# Side-chain swaps in a minibinder for a lipocalin-like protein

The target is a lipocalin-like domain-containing protein from Cytophagales.

Target sequence: MKKLNTFFAGLMLLLLSLQVNAQTKKGVDYFEGKWKIAIPGTPLGDLKRLIILEKKDNGLSGVVKDDATGKEIAKISKVEVKDNEITIYYNANDVDAVLLLTRKDDEHVAGNLLEAYTVEGIRVKE

Starting minibinder: DEIDKLLKKSEDLAKEAMEALKEAKKANKESSEELMEIYEELAEEFEELIKESKEVIKTEKDKKKVQKLKALIIIIDSFLEELKKELSN

Backbone model:
Amino acid sequence: MKKLNTFFAGLMLLLLSLQVNAQTKKGVDYFEGKWKIAIPGTPLGDLKRLIILEKKDNGLSGVVKDDATGKEIAKISKVEVKDNEITIYYNANDVDAVLLLTRKDDEHVAGNLLEAYTVEGIRVKE
Amino acid sequence: DEIDKLLKKSEDLAKEAMEALKEAKKANKESSEELMEIYEELAEEFEELIKESKEVIKTEKDKKKVQKLKALIIIIDSFLEELKKELSN
């Protein structure tokens, strides 16, 4: 009887520690992966992007794609990484774009394109 | 103001493009050549709008207006890719 209760208590402590570790992702570890970015309410309607971020050296690199076609729009020039925020720089159609993304929760980000349009993002799960 | 006019032109042209998409879908099955011709005509109008926006950027001193036009150019590119896909079936 006593060994069974100790086993369940140990299992519960193990499960709790796994949840705590999952909540501590930040910076490169949090932002790495694929993100669907929405740009709602533009003069041309609601638009979408796909951002793919990969670990490179001690930071992030990647590409910007059109979400609908999968066409590569640009290679990312630079990513500035903070614990809960990234700034993505790329050039498209001879325009230097700046995309700011801030962590909202484990699956969502929010921010802006060039301080001109609000953006929202959701993590793509594999 | 020049930027407001460009934003209005972009909105009006996007409405025209969406109406062209509706008409193409109602025709059920136009040839891919005819659909591509529609896309190319619309794309020419958007490219002129991009060119006009780039010229305004060269002389505009207000950083917020410059960023708005840069963002507009990026958004037009995304819209054109979506339009091309819709017209290609």

Every structure and binding effect described here is a computer prediction, not a measurement.

## E81M

The starting design is the first incumbent, the best design so far, on which each mutant is built and against which it is judged. On its helix 3, E81 forms a salt bridge with target K71. The calculation is indifferent to E81M, so the incumbent stays. Methionine lies against target D66 and I73, while binder K85 loses a hydrogen bond to the backbone of target A68. New packing may offset the lost polar contacts.

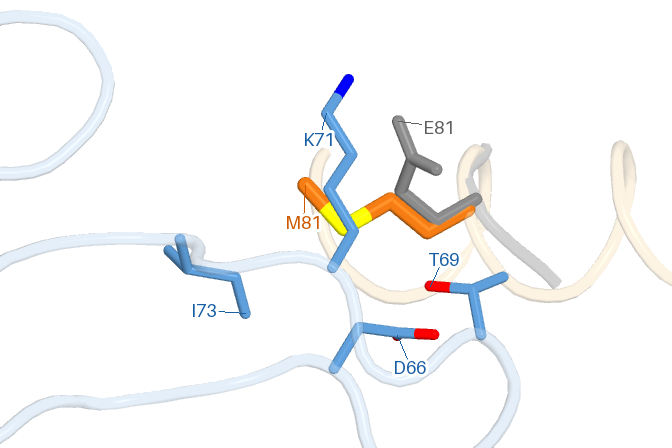
E81M near target D66, T69, K71 and I73, with the old side chain gray, the new one orange and target residues blue. Here and below, any dashes link polar atoms that lie close in one sampled model; the discussion ignores those that don't recur across predictions.

## K70E + E81R

Both swaps reverse a charge on helix 3, where K70 touches target V95 and E81 pairs with target K71. No real change in stability is predicted, and neither is kept. E70 still meets V95, while R81 reaches target I73 and brings its positive charge close to target R49. The original salt bridge again looks dispensable.

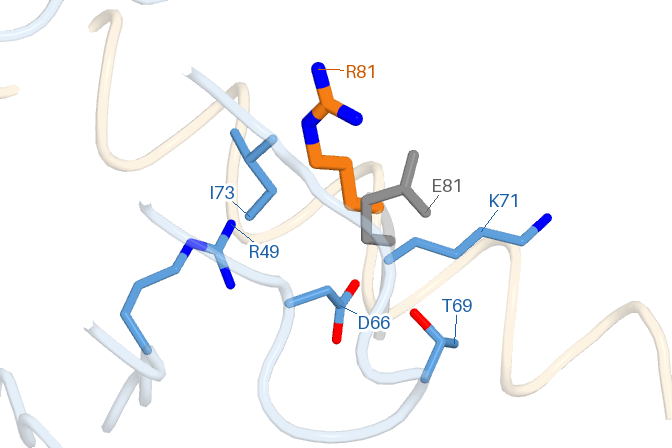
E81R with target R49, D66, T69, K71 and I73.

## I76L + E82L

On helix 3, I76 rests against target L44, and E82 only grazes target D46, L47 and A68. This mutant is favored by the calculation and becomes the incumbent. L76 keeps the L44 contact, and L82 settles against target D66. Binder I50, K68 and I74 gain contacts with target N93, Y117 and Y90, respectively, although others go, including binder K54's salt bridge to target D94. Removing a negative charge near target aspartates may help, as may better packing, but neither swap can take the credit alone.

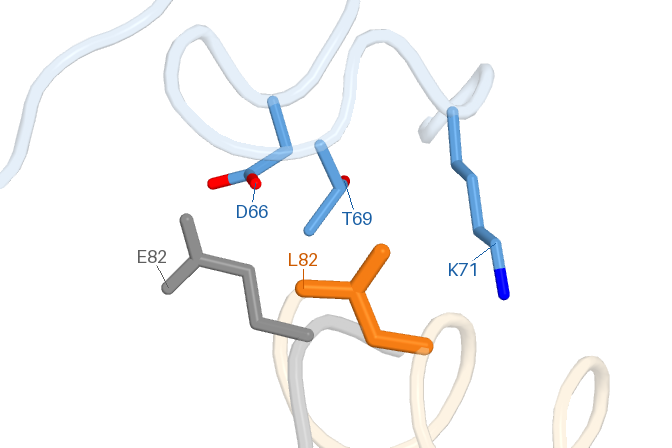
E82L with target D66, T69 and K71, the old binder overlaid on the new pose.

## E11D + K54R

E11, on helix 1, touches target P43, and K54, on helix 2, hydrogen-bonds to target N93 and its backbone. Together the swaps are predicted to destabilize the complex severely, and they are dropped. R54 keeps the hydrogen bonds, but D11 hardly reaches P43. The binder shifts, and its A14 slides from target L44 to P43. Both swaps preserve charge, so shape is the likelier cause, though either could be responsible.

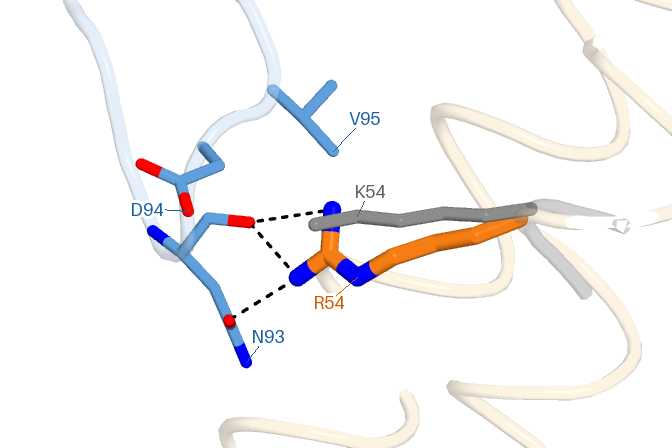
K54R with target N93, D94 and V95.

## F79P

F79, on helix 3, lies against target L44 and L47. Proline here is disfavored by the calculation. It retains only the L44 contact, and binder I74 also loses touch with target L113. Proline lacks a backbone amide hydrogen and tends to bend helices, so the cost probably combines distortion with the loss of a broad hydrophobic ring.

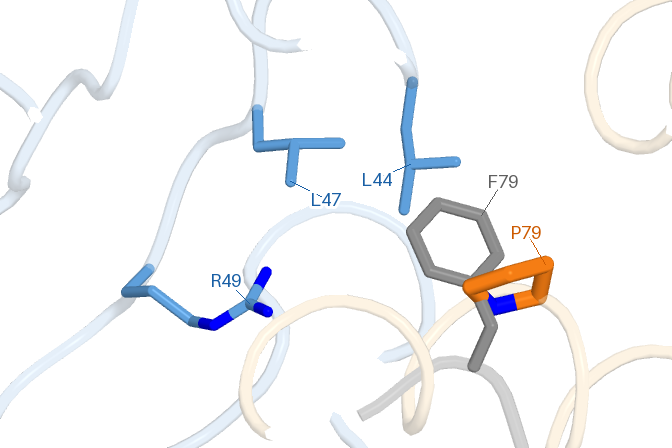
F79P with target L44, L47 and R49.

## E11M

This mutant changes only E11, the helix 1 neighbor of target P43. The calculation strongly disfavors it. Methionine still touches P43, but the binder moves, and its I50, K68 and I74 lose their contacts with target N93, Y117 and Y90. The penalty seems tied to that displacement, which the local contact does not explain.

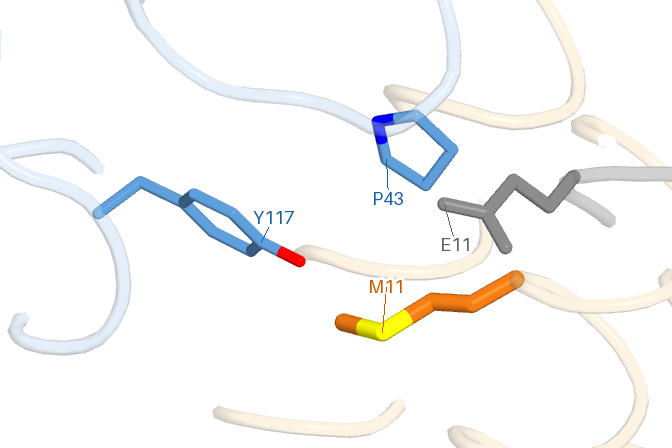
E11M with target P43 and Y117.

## I74V

I74 points from helix 3 into a largely hydrophobic patch of target Y90, A92, V95, A97, L113 and L114. Valine is predicted to stabilize the complex, and this mutant becomes the incumbent. V74 gives up V95 and L114 but keeps the rest, and neighboring binder I75 now reaches target L113. Removing one carbon may let the helix seat more comfortably, so a longer reach is not always an advantage.

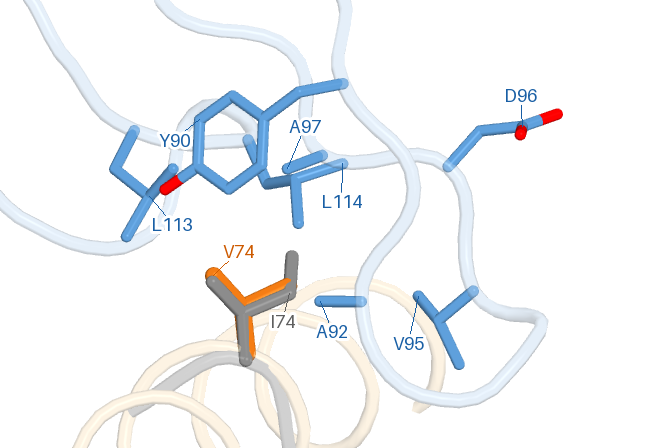
I74V with target Y90, A92, V95, D96, A97, L113 and L114.

## A20T

A20, on helix 1, has no lasting contact with the target. Threonine leaves the predicted stability essentially unchanged and is not kept. It too stays clear of the target, which probably explains the indifference.

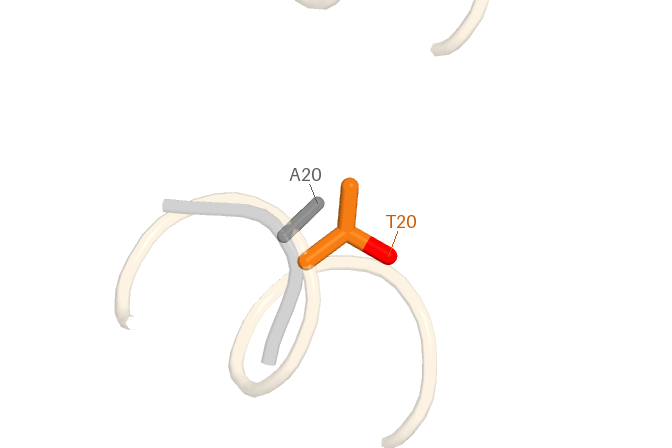
A20T, with no target residue near enough to be drawn.

## Q67M

Q67, on helix 3, brushes the target loop containing L114, E115 and A116. The calculation rates methionine about level with the incumbent, which stays. M67 only skims L114 and A116, so it presumably buries too little hydrophobic surface to matter.

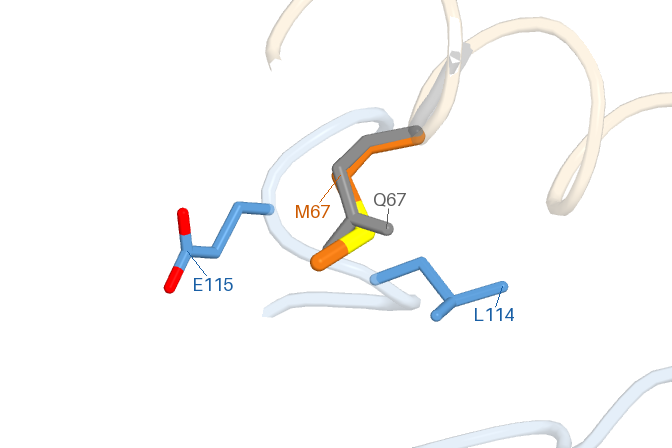
Q67M with target L114 and E115.

## E47Q + Q67N

Binder E47, on helix 2, makes no persistent target contact, and Q67 sits at the fringe of the target's L114 loop. The pair is neither favored nor disfavored, and is set aside. Q47 remains out of contact, while N67 hydrogen-bonds to the backbone of target L114. A bond at the rim may gain little because it replaces bonds to water.

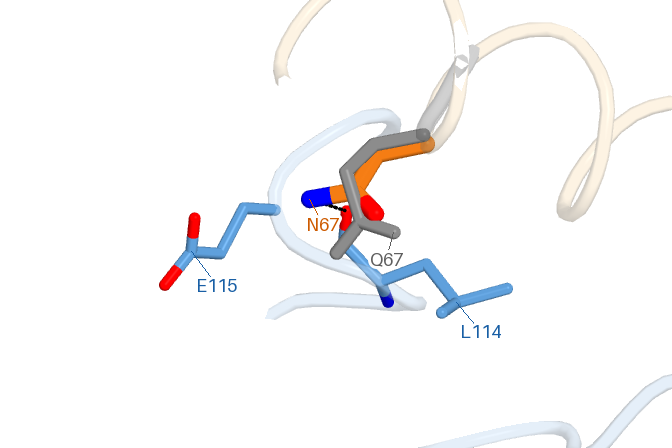
Q67N with target L114 and E115.

## L72N + F79Y

On helix 3, L72 touches target P43, and F79 covers target L44 and L47. The mutant is predicted to destabilize the complex. N72 meets L44 and hydrogen-bonds to target Y117, while Y79 keeps L47 and hydrogen-bonds to the L44 backbone. These bonds may not repay the cost of placing polar groups on a hydrophobic surface, though the two swaps cannot be judged separately.

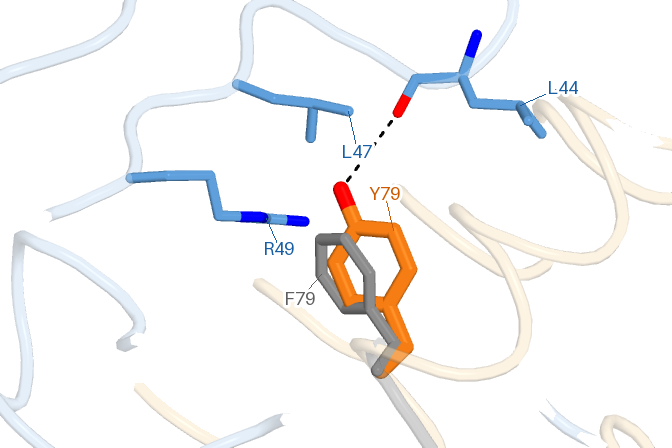
F79Y with target L44, L47 and R49.

## D77N

D77, on helix 3, sits against target A92 and N93 and hydrogen-bonds to the latter. Asparagine makes no appreciable difference to the prediction, so aspartate stays. N77 preserves the same contacts, suggesting that shape and hydrogen bonding count for more here than charge.

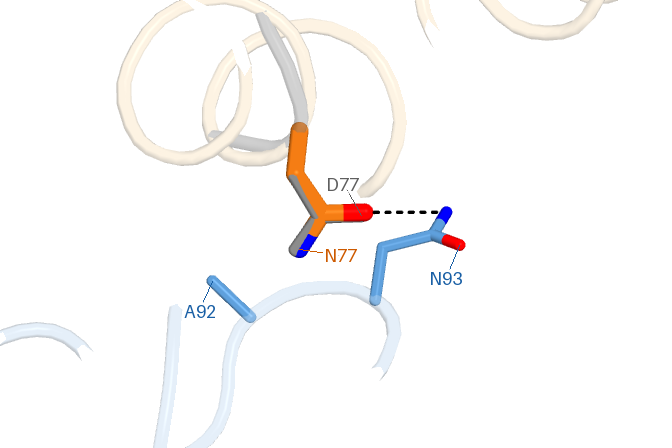
D77N with target A92 and N93.

## I75L + K85D

I75 nestles among target T42, L44, L47, L113 and Y117, while K85, farther along helix 3, touches target K71 and E72. The calculation disfavors the pair. L75 keeps the same neighbors, and D85 leaves E72 but forms a salt bridge with K71, so the contacts offer no clear explanation. Leucine's different branching may fit less well, but the charge reversal could also be responsible.

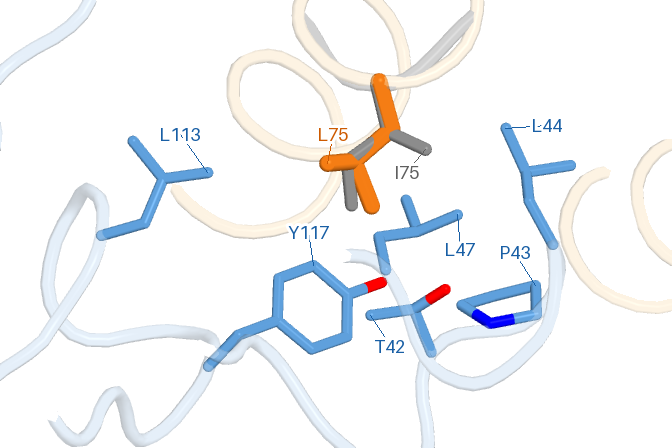
I75L with target T42, P43, L44, L47, L113 and Y117.

## L7N + V74F

L7, on helix 1, has only glancing contact with target P43 and Y117, while V74 sits against target Y90, A92, A97 and L113. This mutant is predicted to destabilize the complex greatly. N7 meets P43, F74 loses A92, and binder K68 parts from Y117. Crowding by the ring would fit the earlier preference for valine over isoleucine, but losing a leucine from helix 1 may contribute too.

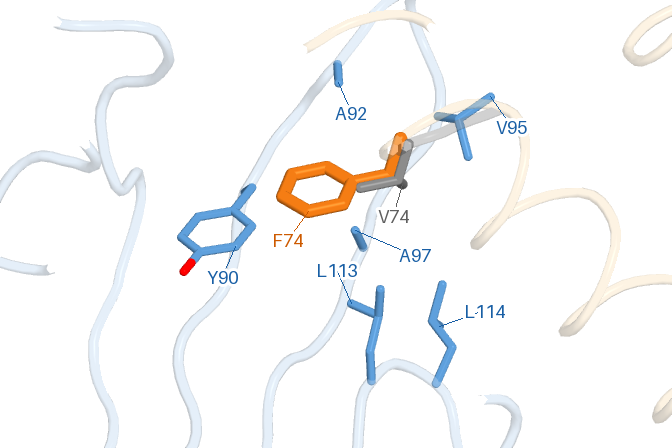
V74F with target Y90, A92, V95, A97, L113 and L114.

## I57L + Q67N

I57, on helix 2, lies away from the target, and Q67 skims the target's L114 loop. The calculation sees little difference, and the incumbent stands. L57 makes no lasting target contact. N67 again bonds to the backbone of target L114, and both it and binder K70 lean on that residue. Extra contact at this edge appears to be worth little.

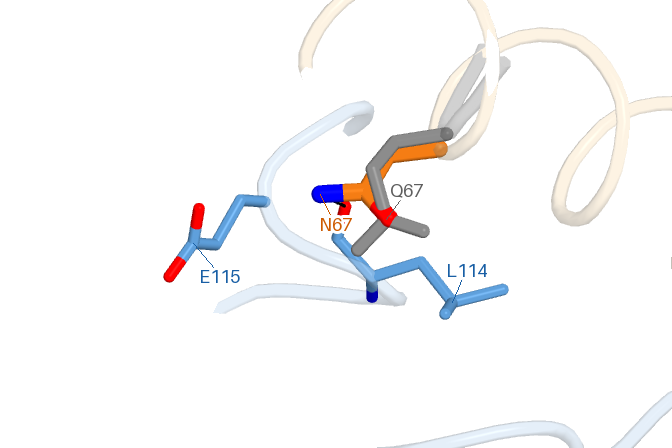
Q67N with target L114 and E115.

## E11A

Here E11, which touches target P43, is cut back to alanine. Predicted stability is about the same, and the swap is not kept. A11 scarcely reaches P43, so neither that contact nor the negative charge seems essential. The methionine penalty therefore probably reflects something methionine introduces, and lost P43 contact alone is unlikely to explain E11D + K54R.

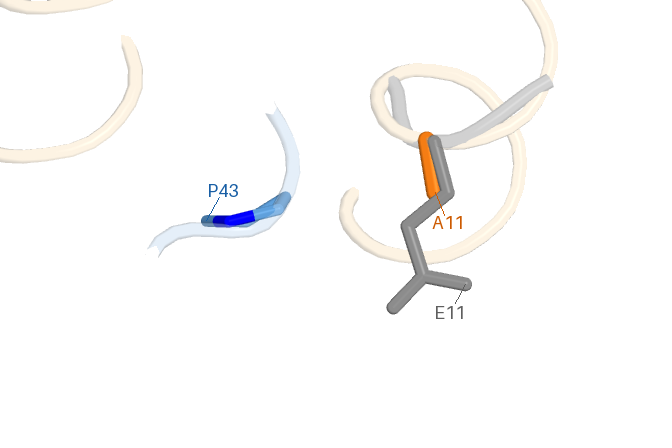
E11A with target P43.

## L72F

L72 rests on target P43 from helix 3. Phenylalanine is disfavored by the calculation. The ring still meets P43, but binder K68 loses its contact with target Y117. Taken with the asparagine mutant, this suggests that the site suits leucine's size and shape, and that hydrophobicity alone is not enough.

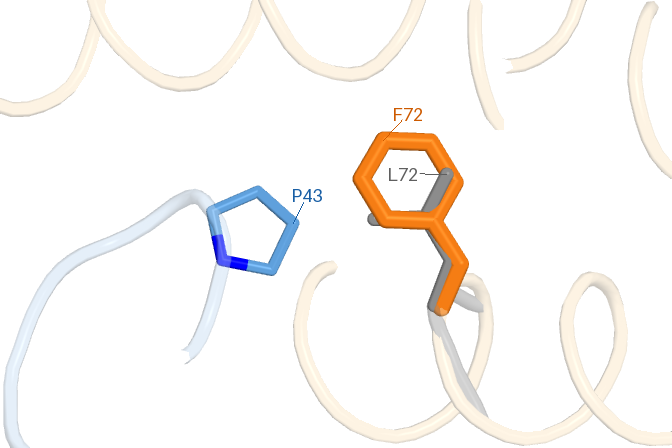
L72F with target P43.

## I75G

This swap removes the side chain that binder I75 places among target T42, L44, L47, L113 and Y117. The predicted destabilization is large. Glycine keeps only faint contact with target L44, L47 and R49, and binder A71 and V74 lose target L114 and L113, respectively. A hole in the hydrophobic center is the likely cause, compounded by glycine's poor helix-forming tendency.

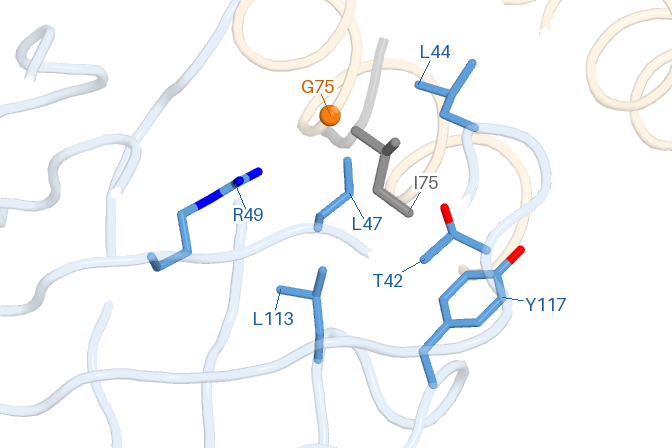
I75G with target T42, L44, L47, R49, L113 and Y117.

## E47Q + L82V

Binder E47 has no regular partner on the target, while L82 lies against target D66. The mutant is neutral in the calculation and is not adopted. Q47 stays clear of the target, and V82 touches both D66 and target K71. Contact with target I73 passes from binder S78 to E81. Position 82 seems to accept either aliphatic side chain.

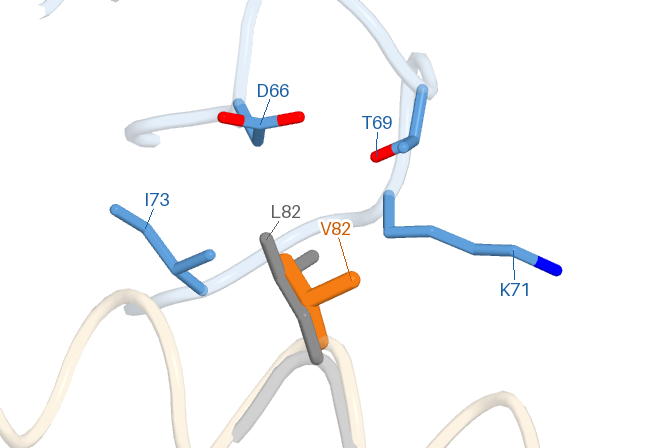
L82V with target D66, T69, K71 and I73.

## The final design

The best design overall carries I74V + I76L + E82L. The calculation favors it over the start and models its interface with confidence.

Final minibinder: DEIDKLLKKSEDLAKEAMEALKEAKKANKESSEELMEIYEELAEEFEELIKESKEVIKTEKDKKKVQKLKALIVILDSFLELLKKELSN

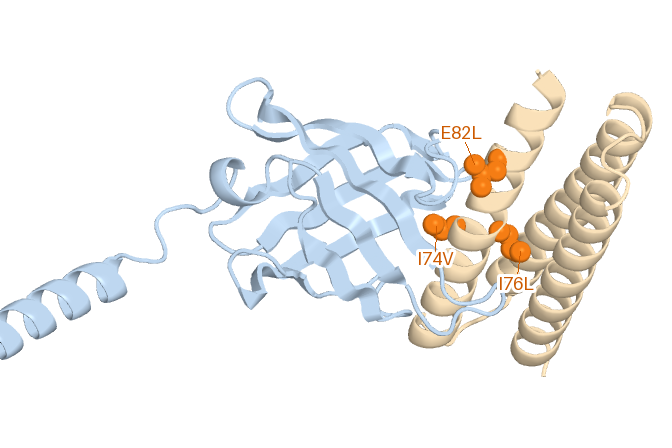
The final complex, with the target pale blue, the binder pale orange and the side chains that differ from the start as orange spheres.

## What this target wants from a binder

The predictions favor a closely fitted hydrophobic face on binder helix 3. At its center, position 75 calls for a substantial aliphatic side chain, with isoleucine the best supported, among target T42, L44, L47, L113 and Y117. Position 74 prefers the smaller valine against target Y90, A92, A97 and L113. Binder L72, L76 and F79 cover the target's P43 to L47 stretch. Leucine or valine suits position 82 near target D66, although the gain from leucine was seen only together with I76L.

Polar contacts flank this face. Binder K54 and D77 hydrogen-bond to target N93, with asparagine serving about as well at 77, and binder S78 bonds to target R49. Binder positions 67 and 81 tolerate varied chemistry, and new hydrogen bonds or salt bridges bring no predicted gain in the mutants that introduce them.

The predictions argue against glycine at binder position 75, proline at 79, phenylalanine at 72 and methionine at 11. An aromatic ring at 74, polar groups at 72 and 79, and the pairs E11D + K54R and I75L + K85D also warrant caution, though that evidence comes only from combined swaps.